Researcher: The target is a DUF1018 domain-containing protein from Betaproteobacteria, possibly just one domain of it. Its site is a largely helical surface, where a 68-residue minibinder is modelled to rest its strands and loops.

Target sequence: MATREQYYALIHLGAARLGHKEDADYRAWLESLTGKRSCKECSEAELASLVTTLRACNALENPRLKGVKGGIGQGDRPTEPQWRLANELCRQLDMTGCDDARFAAFAKRNAKVDHPRFLTKESMRLLIAALIAWKNNLKAKKTQSTSDSEGKSS

Starting binder: QNLPAYEEGELRKVLVRVDGVWYNGYLLSAPYRDKKGRIRYHVLVFYDDEKPPEIVSVPEENVREAPQ

In silico complex, binder last:
Amino acid sequence: MATREQYYALIHLGAARLGHKEDADYRAWLESLTGKRSCKECSEAELASLVTTLRACNALENPRLKGVKGGIGQGDRPTEPQWRLANELCRQLDMTGCDDARFAAFAKRNAKVDHPRFLTKESMRLLIAALIAWKNNLKAKKTQSTSDSEGKSS
Amino acid sequence: QNLPAYEEGELRKVLVRVDGVWYNGYLLSAPYRDKKGRIRYHVLVFYDDEKPPEIVSVPEENVREAPQ
């Protein structure tokens, strides 16, 4: 489902950049390409085709992504396993998941994206590595805190 | 100065220099080249205070192997 939600965001963004901001215009545009009036009615193949079309029209080349890894429309999207792992790691760090505002802040600060939906496979990999490292560091601190274990003679 | 070759999926403990101070950190990825071709590393830095850890990009001279 994370993959479908990413497609929805890209399609809405791309359509708006082509001038289809009003709901009626958006639905007419979508219907002209797919025969359907909602992205929720589209198959994953149809969603992927829409994104490809928008990229071919340069509607998804984001001019604000200079120097930002994980920008919209240029990199591979994060994989579903990446999203699942990131969600699990966030929960282990006392967040609600990748929908937590703290994760969004972490991604914005560290991956330079305005929203987690704009992460790419590469930038998500970096954030996952960081979440794992953070978890490992907390575990190591717990071990140190409980290692008042013993004086050892000779 | 030269770190051992990075292995995919490895989270190697390192020392990282930020603003003149060396902190504990984890190497997050293989080295990469910035837009000007200089070698840099992504490191998750653990500050000594209550500041949350953050990812920094540092030049290779600001990363060293952590002591065992």

Modeller: The structures and effects on binding are all computed, so take them as plausible guesses rather than measurements. Each variant changes binder residues in the incumbent, the best design so far, and only an improvement is carried forward.

Researcher: Take methionine in place of Glu10, with alanine in place of both Val43 and Val56. None of the three has a steady target contact. True or false: this strengthens binding.

Modeller: True, predicted binding improves greatly, and this becomes the incumbent. The new residues make no lasting contact either, but the binder shifts, bringing its Tyr26, Pro52 and Glu54 against target Asn137, Trp134 and Arg109, respectively. No single change can take the credit.

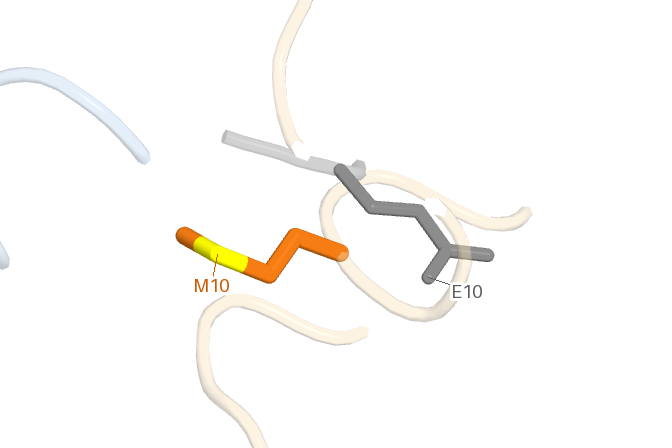
Methionine in place of Glu10, with the old side chain gray and the new orange; target residues, blue in close-ups, are too distant to appear. Here and below, any dashes link polar atoms that lie close in one sampled model; the discussion ignores those that don't recur across predictions.

Researcher: Binder Tyr26 touches target Ala133 and Asn137, binder Pro52 meets target Trp134, and binder Ile55 lies against target Asn110, Leu126 and Ala130. Is binding worse or better with asparagine in place of Tyr26 and leucine in place of both Pro52 and Ile55?

Modeller: Far worse, the prediction suggests. No reliable bound arrangement emerges. Disturbing several packing residues together may spoil the fit, but their effects cannot be separated.

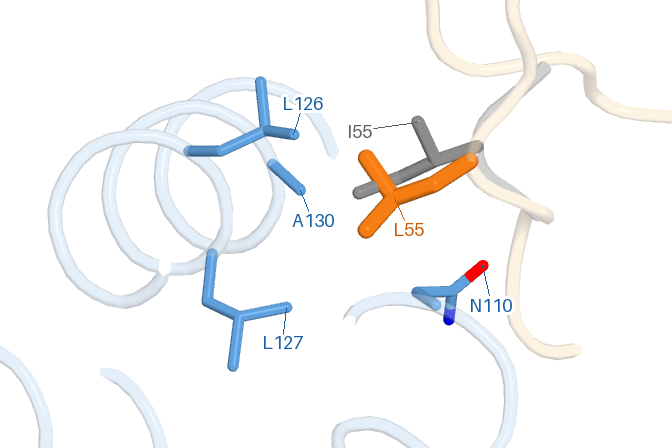
Leucine in place of Ile55, overlaid on the earlier pose beside target Asn110, Leu126, Leu127 and Ala130.

Researcher: Consider isoleucine in place of Leu3, valine in place of Tyr6 and tyrosine in place of Phe46. The originals respectively graze target Leu85, touch target Ile132, and meet target Trp134 and Asn137. How does this stack up against the incumbent?

Modeller: Far behind it on predicted binding. The binder cannot be placed with confidence, so there are no contacts to show which change is responsible.

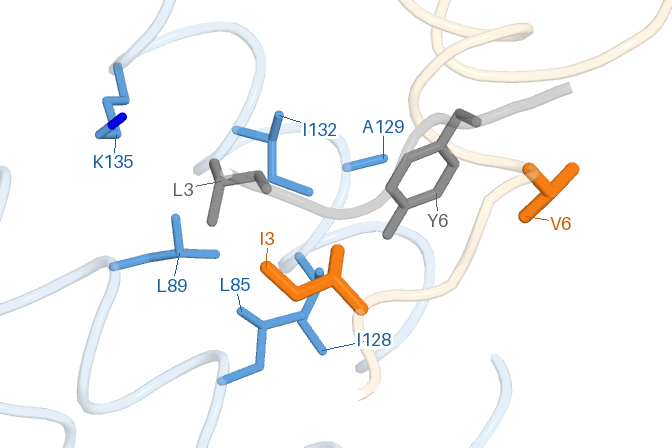
Valine in place of Tyr6 and isoleucine in place of Leu3, overlaid on the earlier pose near target Leu85, Ala129 and Ile132.

Researcher: Binder Lys51 sits in a loop without a steady target partner. Does glutamate in place of Lys51 weaken or strengthen the grip?

Modeller: Neither, the predicted grip is essentially unchanged. The pose moves, but glutamate finds no partner either, which may be why reversing the charge matters little.

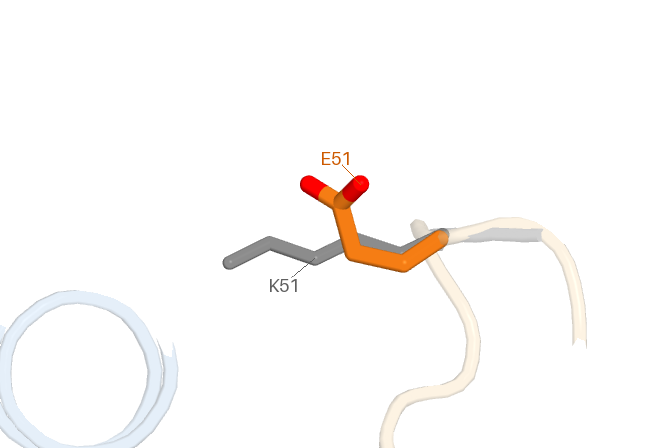
Glutamate in place of Lys51, with the old binder overlaid on the new pose and no target residue close enough to draw.

Researcher: Binder Leu11, also in a loop, rests on target Ala129 and Ile132. Should proline in place of Leu11 be considered a downgrade?

Modeller: No, a predicted upgrade, and the new incumbent. Proline touches target Ile132 and Ala133. As the pose adjusts, binder Glu8 forms a salt bridge with target Arg125, and binder Val18 reaches target Glu61. Proline's shape may seat the loop better against this helix than leucine's does.

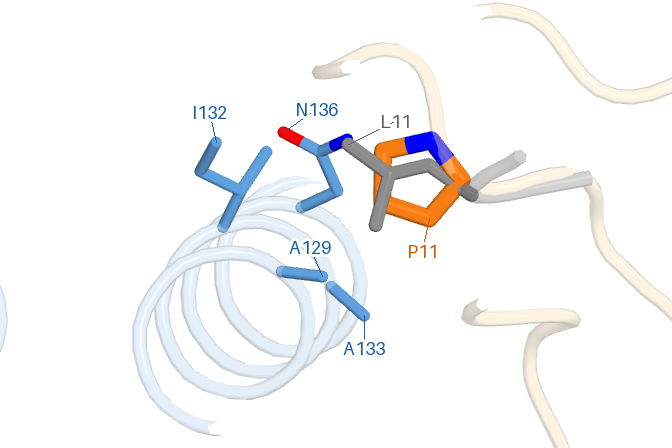
Proline in place of Leu11, with the old binder overlaid on the new pose, beside target Ala129, Ile132, Ala133 and Asn136.

Researcher: Binder Phe46, on the fourth strand, lies against target Trp134 and Asn137. The binder's loop residue Asp49 touches target Met1 and pairs with target Lys141. True or false: asparagine in place of Phe46, with tryptophan in place of Asp49, strengthens binding.

Modeller: False; predicted binding gets much weaker. Tryptophan reaches target Tyr7, Glu44, Leu47 and Ala48, but asparagine holds nothing steadily, and binder Leu44 loses target Ala133 and Trp134. The new contacts apparently cannot replace the lost hydrophobic packing.

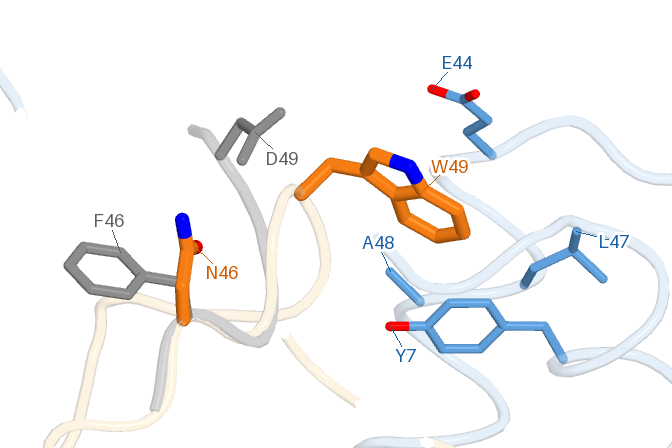
Tryptophan in place of Asp49 and asparagine in place of Phe46, with the old binder overlaid on the new pose, near target Tyr7, Glu44, Leu47 and Ala48.

Researcher: Binder Pro11 touches target Ile132 and Ala133. Does binding get worse or better with isoleucine in place of Pro11?

Modeller: Most likely neither, by prediction, so proline stays. Isoleucine keeps both contacts and adds target Ala129, suggesting that either nonpolar shape fits. The salt bridges to target Arg125 and Lys141 disappear at no evident net cost.

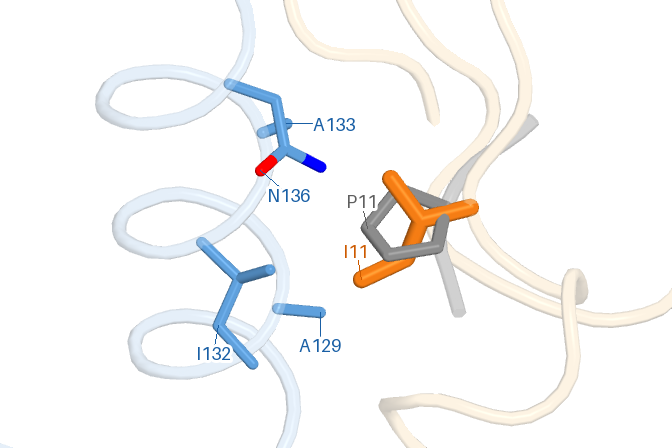
Isoleucine in place of Pro11, beside target Ala129, Ile132, Ala133 and Asn136.

Researcher: Binder Ala56, on the fifth strand, now touches target Pro63. How does valine in place of Ala56 compare with the incumbent?

Modeller: Behind it on predicted binding. Valine has no stable contact, the pose shifts, and binder Val18 and Asp19 lose target contacts too. A small side chain probably lets this strand settle closer to the target's loop.

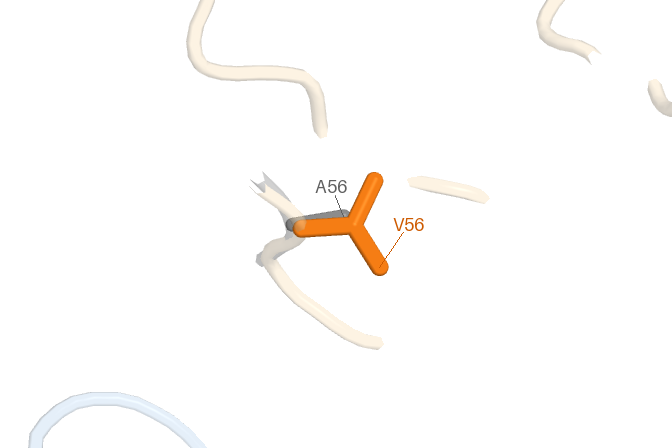
Valine in place of Ala56, with the old binder overlaid on the new pose and no target residue near enough to show.

Researcher: Binder Tyr26 meets target Ala133 and Asn137, binder Leu28 covers target Leu126, Ala129 and Ala130, and binder Glu54 pairs with target Arg64 and Arg109. Do phenylalanine in place of Tyr26, glutamine in place of Leu28 and lysine in place of Glu54 weaken or strengthen the grip?

Modeller: They weaken it greatly in the prediction, leaving no trustworthy pose. A polar amide on a hydrophobic patch could hurt, as could a positive charge facing arginines, but none of the changes is isolated.

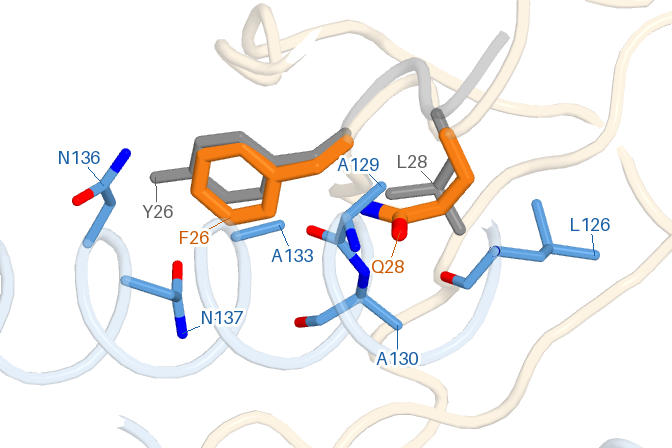
Glutamine in place of Leu28 and phenylalanine in place of Tyr26, overlaid on the earlier pose near target Leu126, Ala130, Ala133 and Asn137.

Researcher: The binder's loop residue Asp19 touches target Leu13, pairs with target Arg17 and hydrogen-bonds with target Glu61. Binder Asp49 pairs with target Lys141, and binder Glu54 with target Arg64 and Arg109. Is arginine in place of Asp19, with tryptophan in place of both Asp49 and Glu54, a downgrade?

Modeller: Yes, a large predicted downgrade. The binder moves and arginine finds no steady partner. The tryptophans lean on target Lys141 and Arg109 but cannot form salt bridges. Removing so much negative charge opposite basic residues may be the cause, or the added bulk may be.

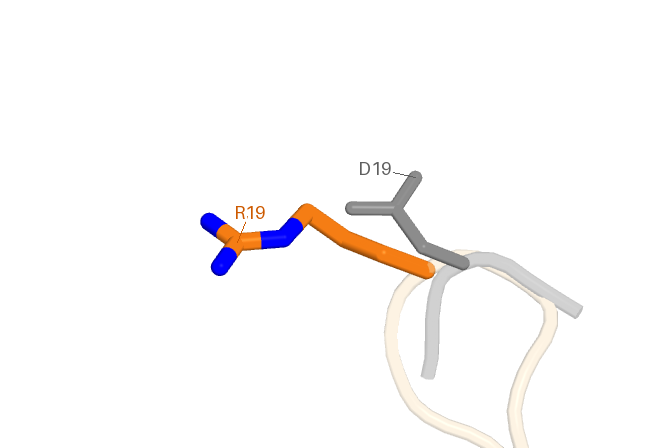
Arginine in place of Asp19, with the old binder overlaid on the new pose and no target residue within drawing range.

Researcher: Binder Tyr26 covers target Ala133 and Asn137, while binder Ile55 contacts target Leu65, Asn110, Leu126 and Ala130. True or false: serine in place of Tyr26, with valine in place of Ile55, strengthens binding.

Modeller: False; computed binding gets weaker. Serine only grazes target Ala133. Valine keeps the backbone hydrogen bond to target Asn110 but loses target Leu65 and Ala130. One or both side chains are probably too short to fill the space.

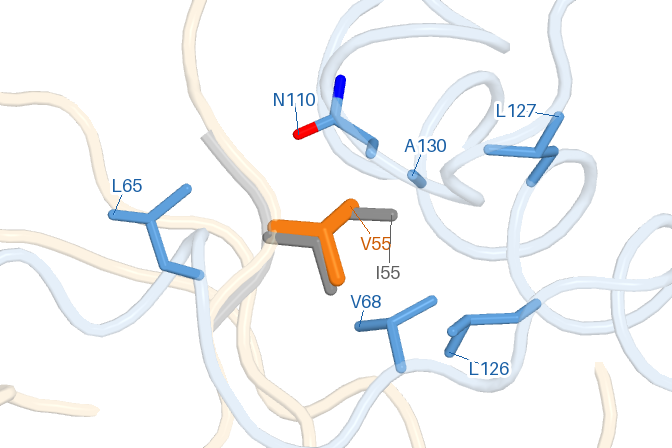
Valine in place of Ile55, among target Leu65, Asn110, Leu126 and Ala130.

Researcher: Binder Asp19 engages target Leu13, Arg17 and Glu61. Is binding worse or better with just lysine in place of Asp19?

Modeller: Most likely neither, as modelled. Lysine makes no lasting contact, and the shifted binder loses packing at its Val18 and Val21, so these contacts seem dispensable. Removing aspartate's repulsion with target Glu61 might offset the losses.

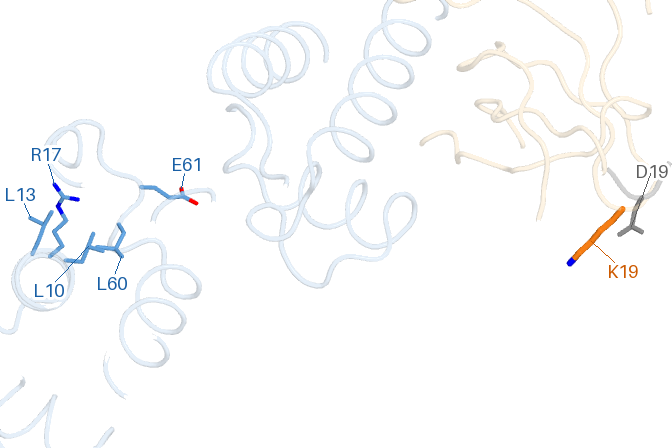
Lysine in place of Asp19, near target Leu10, Leu13, Arg17 and Glu61.

Researcher: Binder Ala43 has no steady target contact, and binder Lys51 just brushes target Thr52. How does valine in place of Ala43, with glutamate in place of Lys51, stack up?

Modeller: Ahead on predicted binding, so both changes enter the incumbent. Neither residue holds the target steadily, leaving the gain unexplained by contacts. Glutamate alone is neutral in an earlier design, which hints that valine, a good strand former, helps by supporting the binder's sheet.

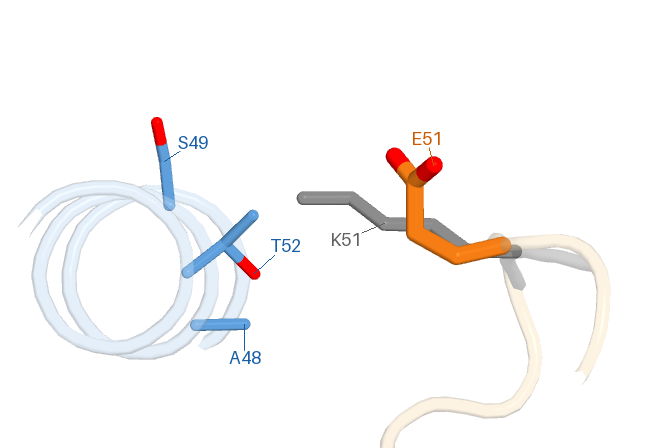
Glutamate in place of Lys51, near target Ala48, Ser49 and Thr52.

Researcher: Binder Pro11 rests on target Ile132 and Ala133, and binder Phe46 on target Trp134 and Asn137. Does leucine in place of both Pro11 and Phe46 weaken or strengthen the grip?

Modeller: It weakens the predicted grip sharply, and no convincing placement remains. Leucine already trails proline at position 11, and losing the aromatic ring beside target Trp134 may compound that.

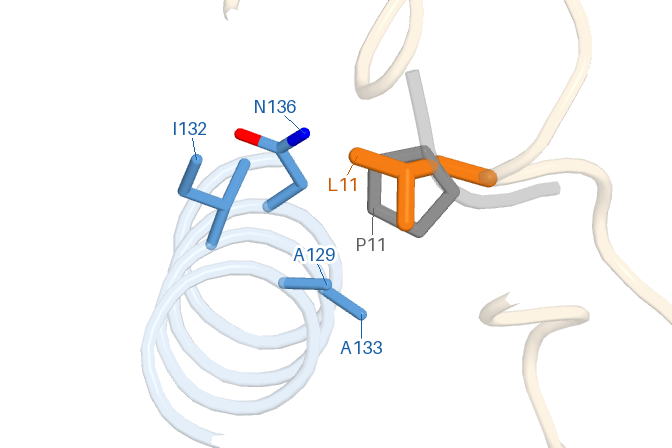
Leucine in place of Pro11, beside target Ala129, Ile132, Ala133 and Asn136.

Researcher: Should tyrosine in place of Phe46, alone at that contact with target Trp134 and Asn137, be considered a downgrade?

Modeller: Yes, a predicted downgrade. Tyrosine keeps target Asn137 but loses target Trp134, and a new hydrogen bond from binder Tyr26 to target Asn137 does not compensate. The added hydroxyl probably keeps the ring from lying against the tryptophan.

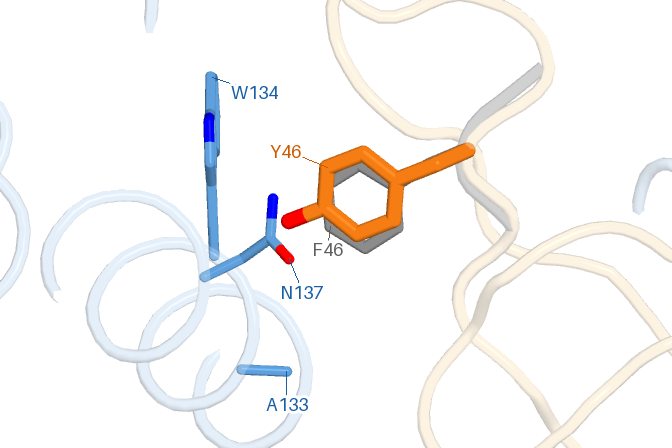
Tyrosine in place of Phe46, beside target Ala133, Trp134 and Asn137.

Researcher: Binder Glu51 has no regular target partner. True or false: tyrosine in place of Glu51 strengthens binding.

Modeller: False; predicted binding is essentially unchanged, and glutamate stays. Tyrosine reaches target Ala48 and Thr52, and binder Asp48 hydrogen-bonds to target Tyr7. Extra contact from this loop seems to be worth little.

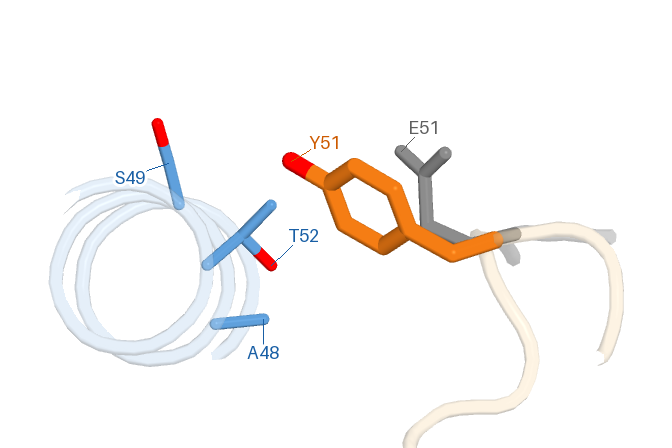
Tyrosine in place of Glu51, near target Ala48, Ser49 and Thr52.

Researcher: The binder's loop residue Leu28 sits on target Leu126, Ala129 and Ala130. Does binding get worse or better with tyrosine in place of Leu28?

Modeller: Much worse, by prediction. Tyrosine misses target Ala130, while binder His42 loses target Leu126 and binder Leu44 loses target Trp134. The larger ring probably props apart surfaces that leucine lets close.

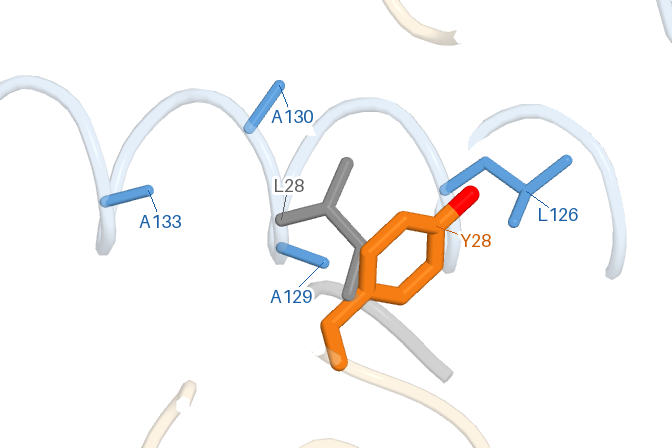
Tyrosine in place of Leu28, beside target Leu126, Ala129, Ala130 and Ala133.

Researcher: Binder Val18, on the first strand, touches target Glu61 and Pro63, and binder Phe46 meets target Trp134 and Asn137. How does isoleucine in place of Val18, with histidine in place of Phe46, compare with the incumbent?

Modeller: Behind it on modelled binding. Isoleucine keeps valine's partners, whereas histidine retains only target Asn137. Losing target Trp134 echoes the tyrosine variant and makes the polar ring the likelier cause, though isoleucine may contribute.

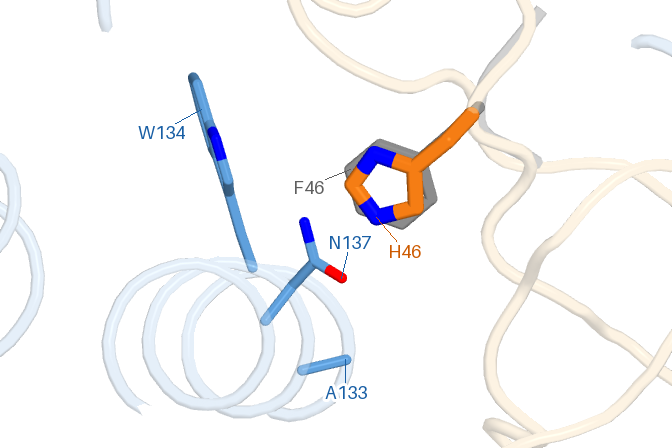
Histidine in place of Phe46, beside target Ala133, Trp134 and Asn137.

Researcher: In the binder's loops, Tyr6 now only skims target Ala129, and Asp48 brushes target Met1, Tyr7 and Ala48. Do arginine in place of Tyr6 and serine in place of Asp48 weaken or strengthen the grip?

Modeller: Neither, the expected grip is essentially unchanged. Arginine has no steady partner, serine keeps the same faint contacts, and binder Glu8 loses its salt bridge to target Arg125. Both changed positions appear peripheral in this pose.

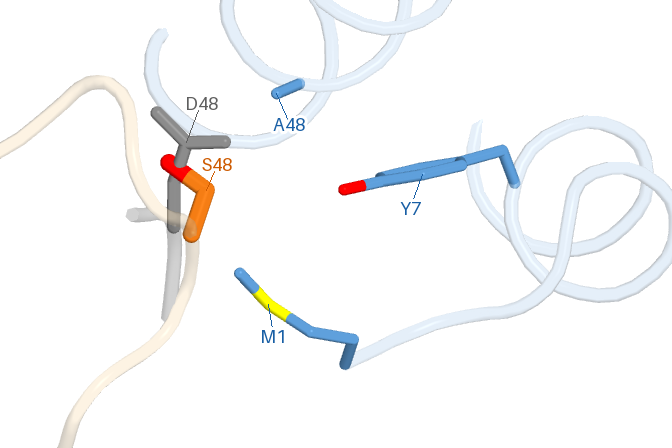
Serine in place of Asp48, near target Met1, Tyr7 and Ala48.

Researcher: Which design is best overall?

Modeller: The incumbent, with methionine in place of Glu10, proline in place of Leu11, glutamate in place of Lys51 and alanine in place of Val56. Its Val43 is back as it began. It is predicted to bind far better than the start, with a confidently modelled interface.

Final binder: QNLPAYEEGMPRKVLVRVDGVWYNGYLLSAPYRDKKGRIRYHVLVFYDDEEPPEIASVPEENVREAPQ

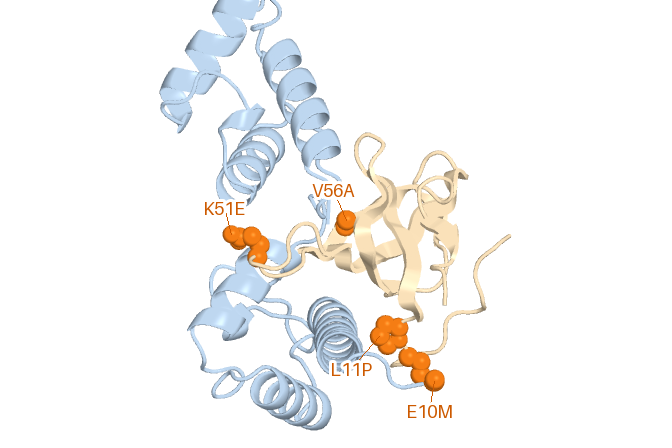
The whole final complex, with the target pale blue, the binder pale orange and side chains that differ from the start as orange spheres.

Researcher: What does this target want from a binder?

Modeller: The predictions favor a closely fitted hydrophobic face against the target helix spanning Leu126 to Asn137. The clearest preferences are binder Leu28 over target Leu126, Ala129 and Ala130, binder Phe46 against target Trp134, and the small binder Ala56 beside target Pro63. Proline or isoleucine suits binder position 11.

Grouped changes suggest, less firmly, keeping the binder's aromatic Tyr26, its space-filling Ile55, its Val43, and its acidic Glu54 facing target Arg109. Binder His42 and Leu44 add packing, and the fifth strand forms backbone hydrogen bonds with target Pro63 and Leu65, though no variant tests these directly.

The predictions disfavor tyrosine at binder position 28, polar replacements at 46, valine at 56, and shrinking 26 and 55 together. Binder positions 19, 48 and 51 look more tolerant, and added contacts at the rim seem a poor trade for packing on the central helix.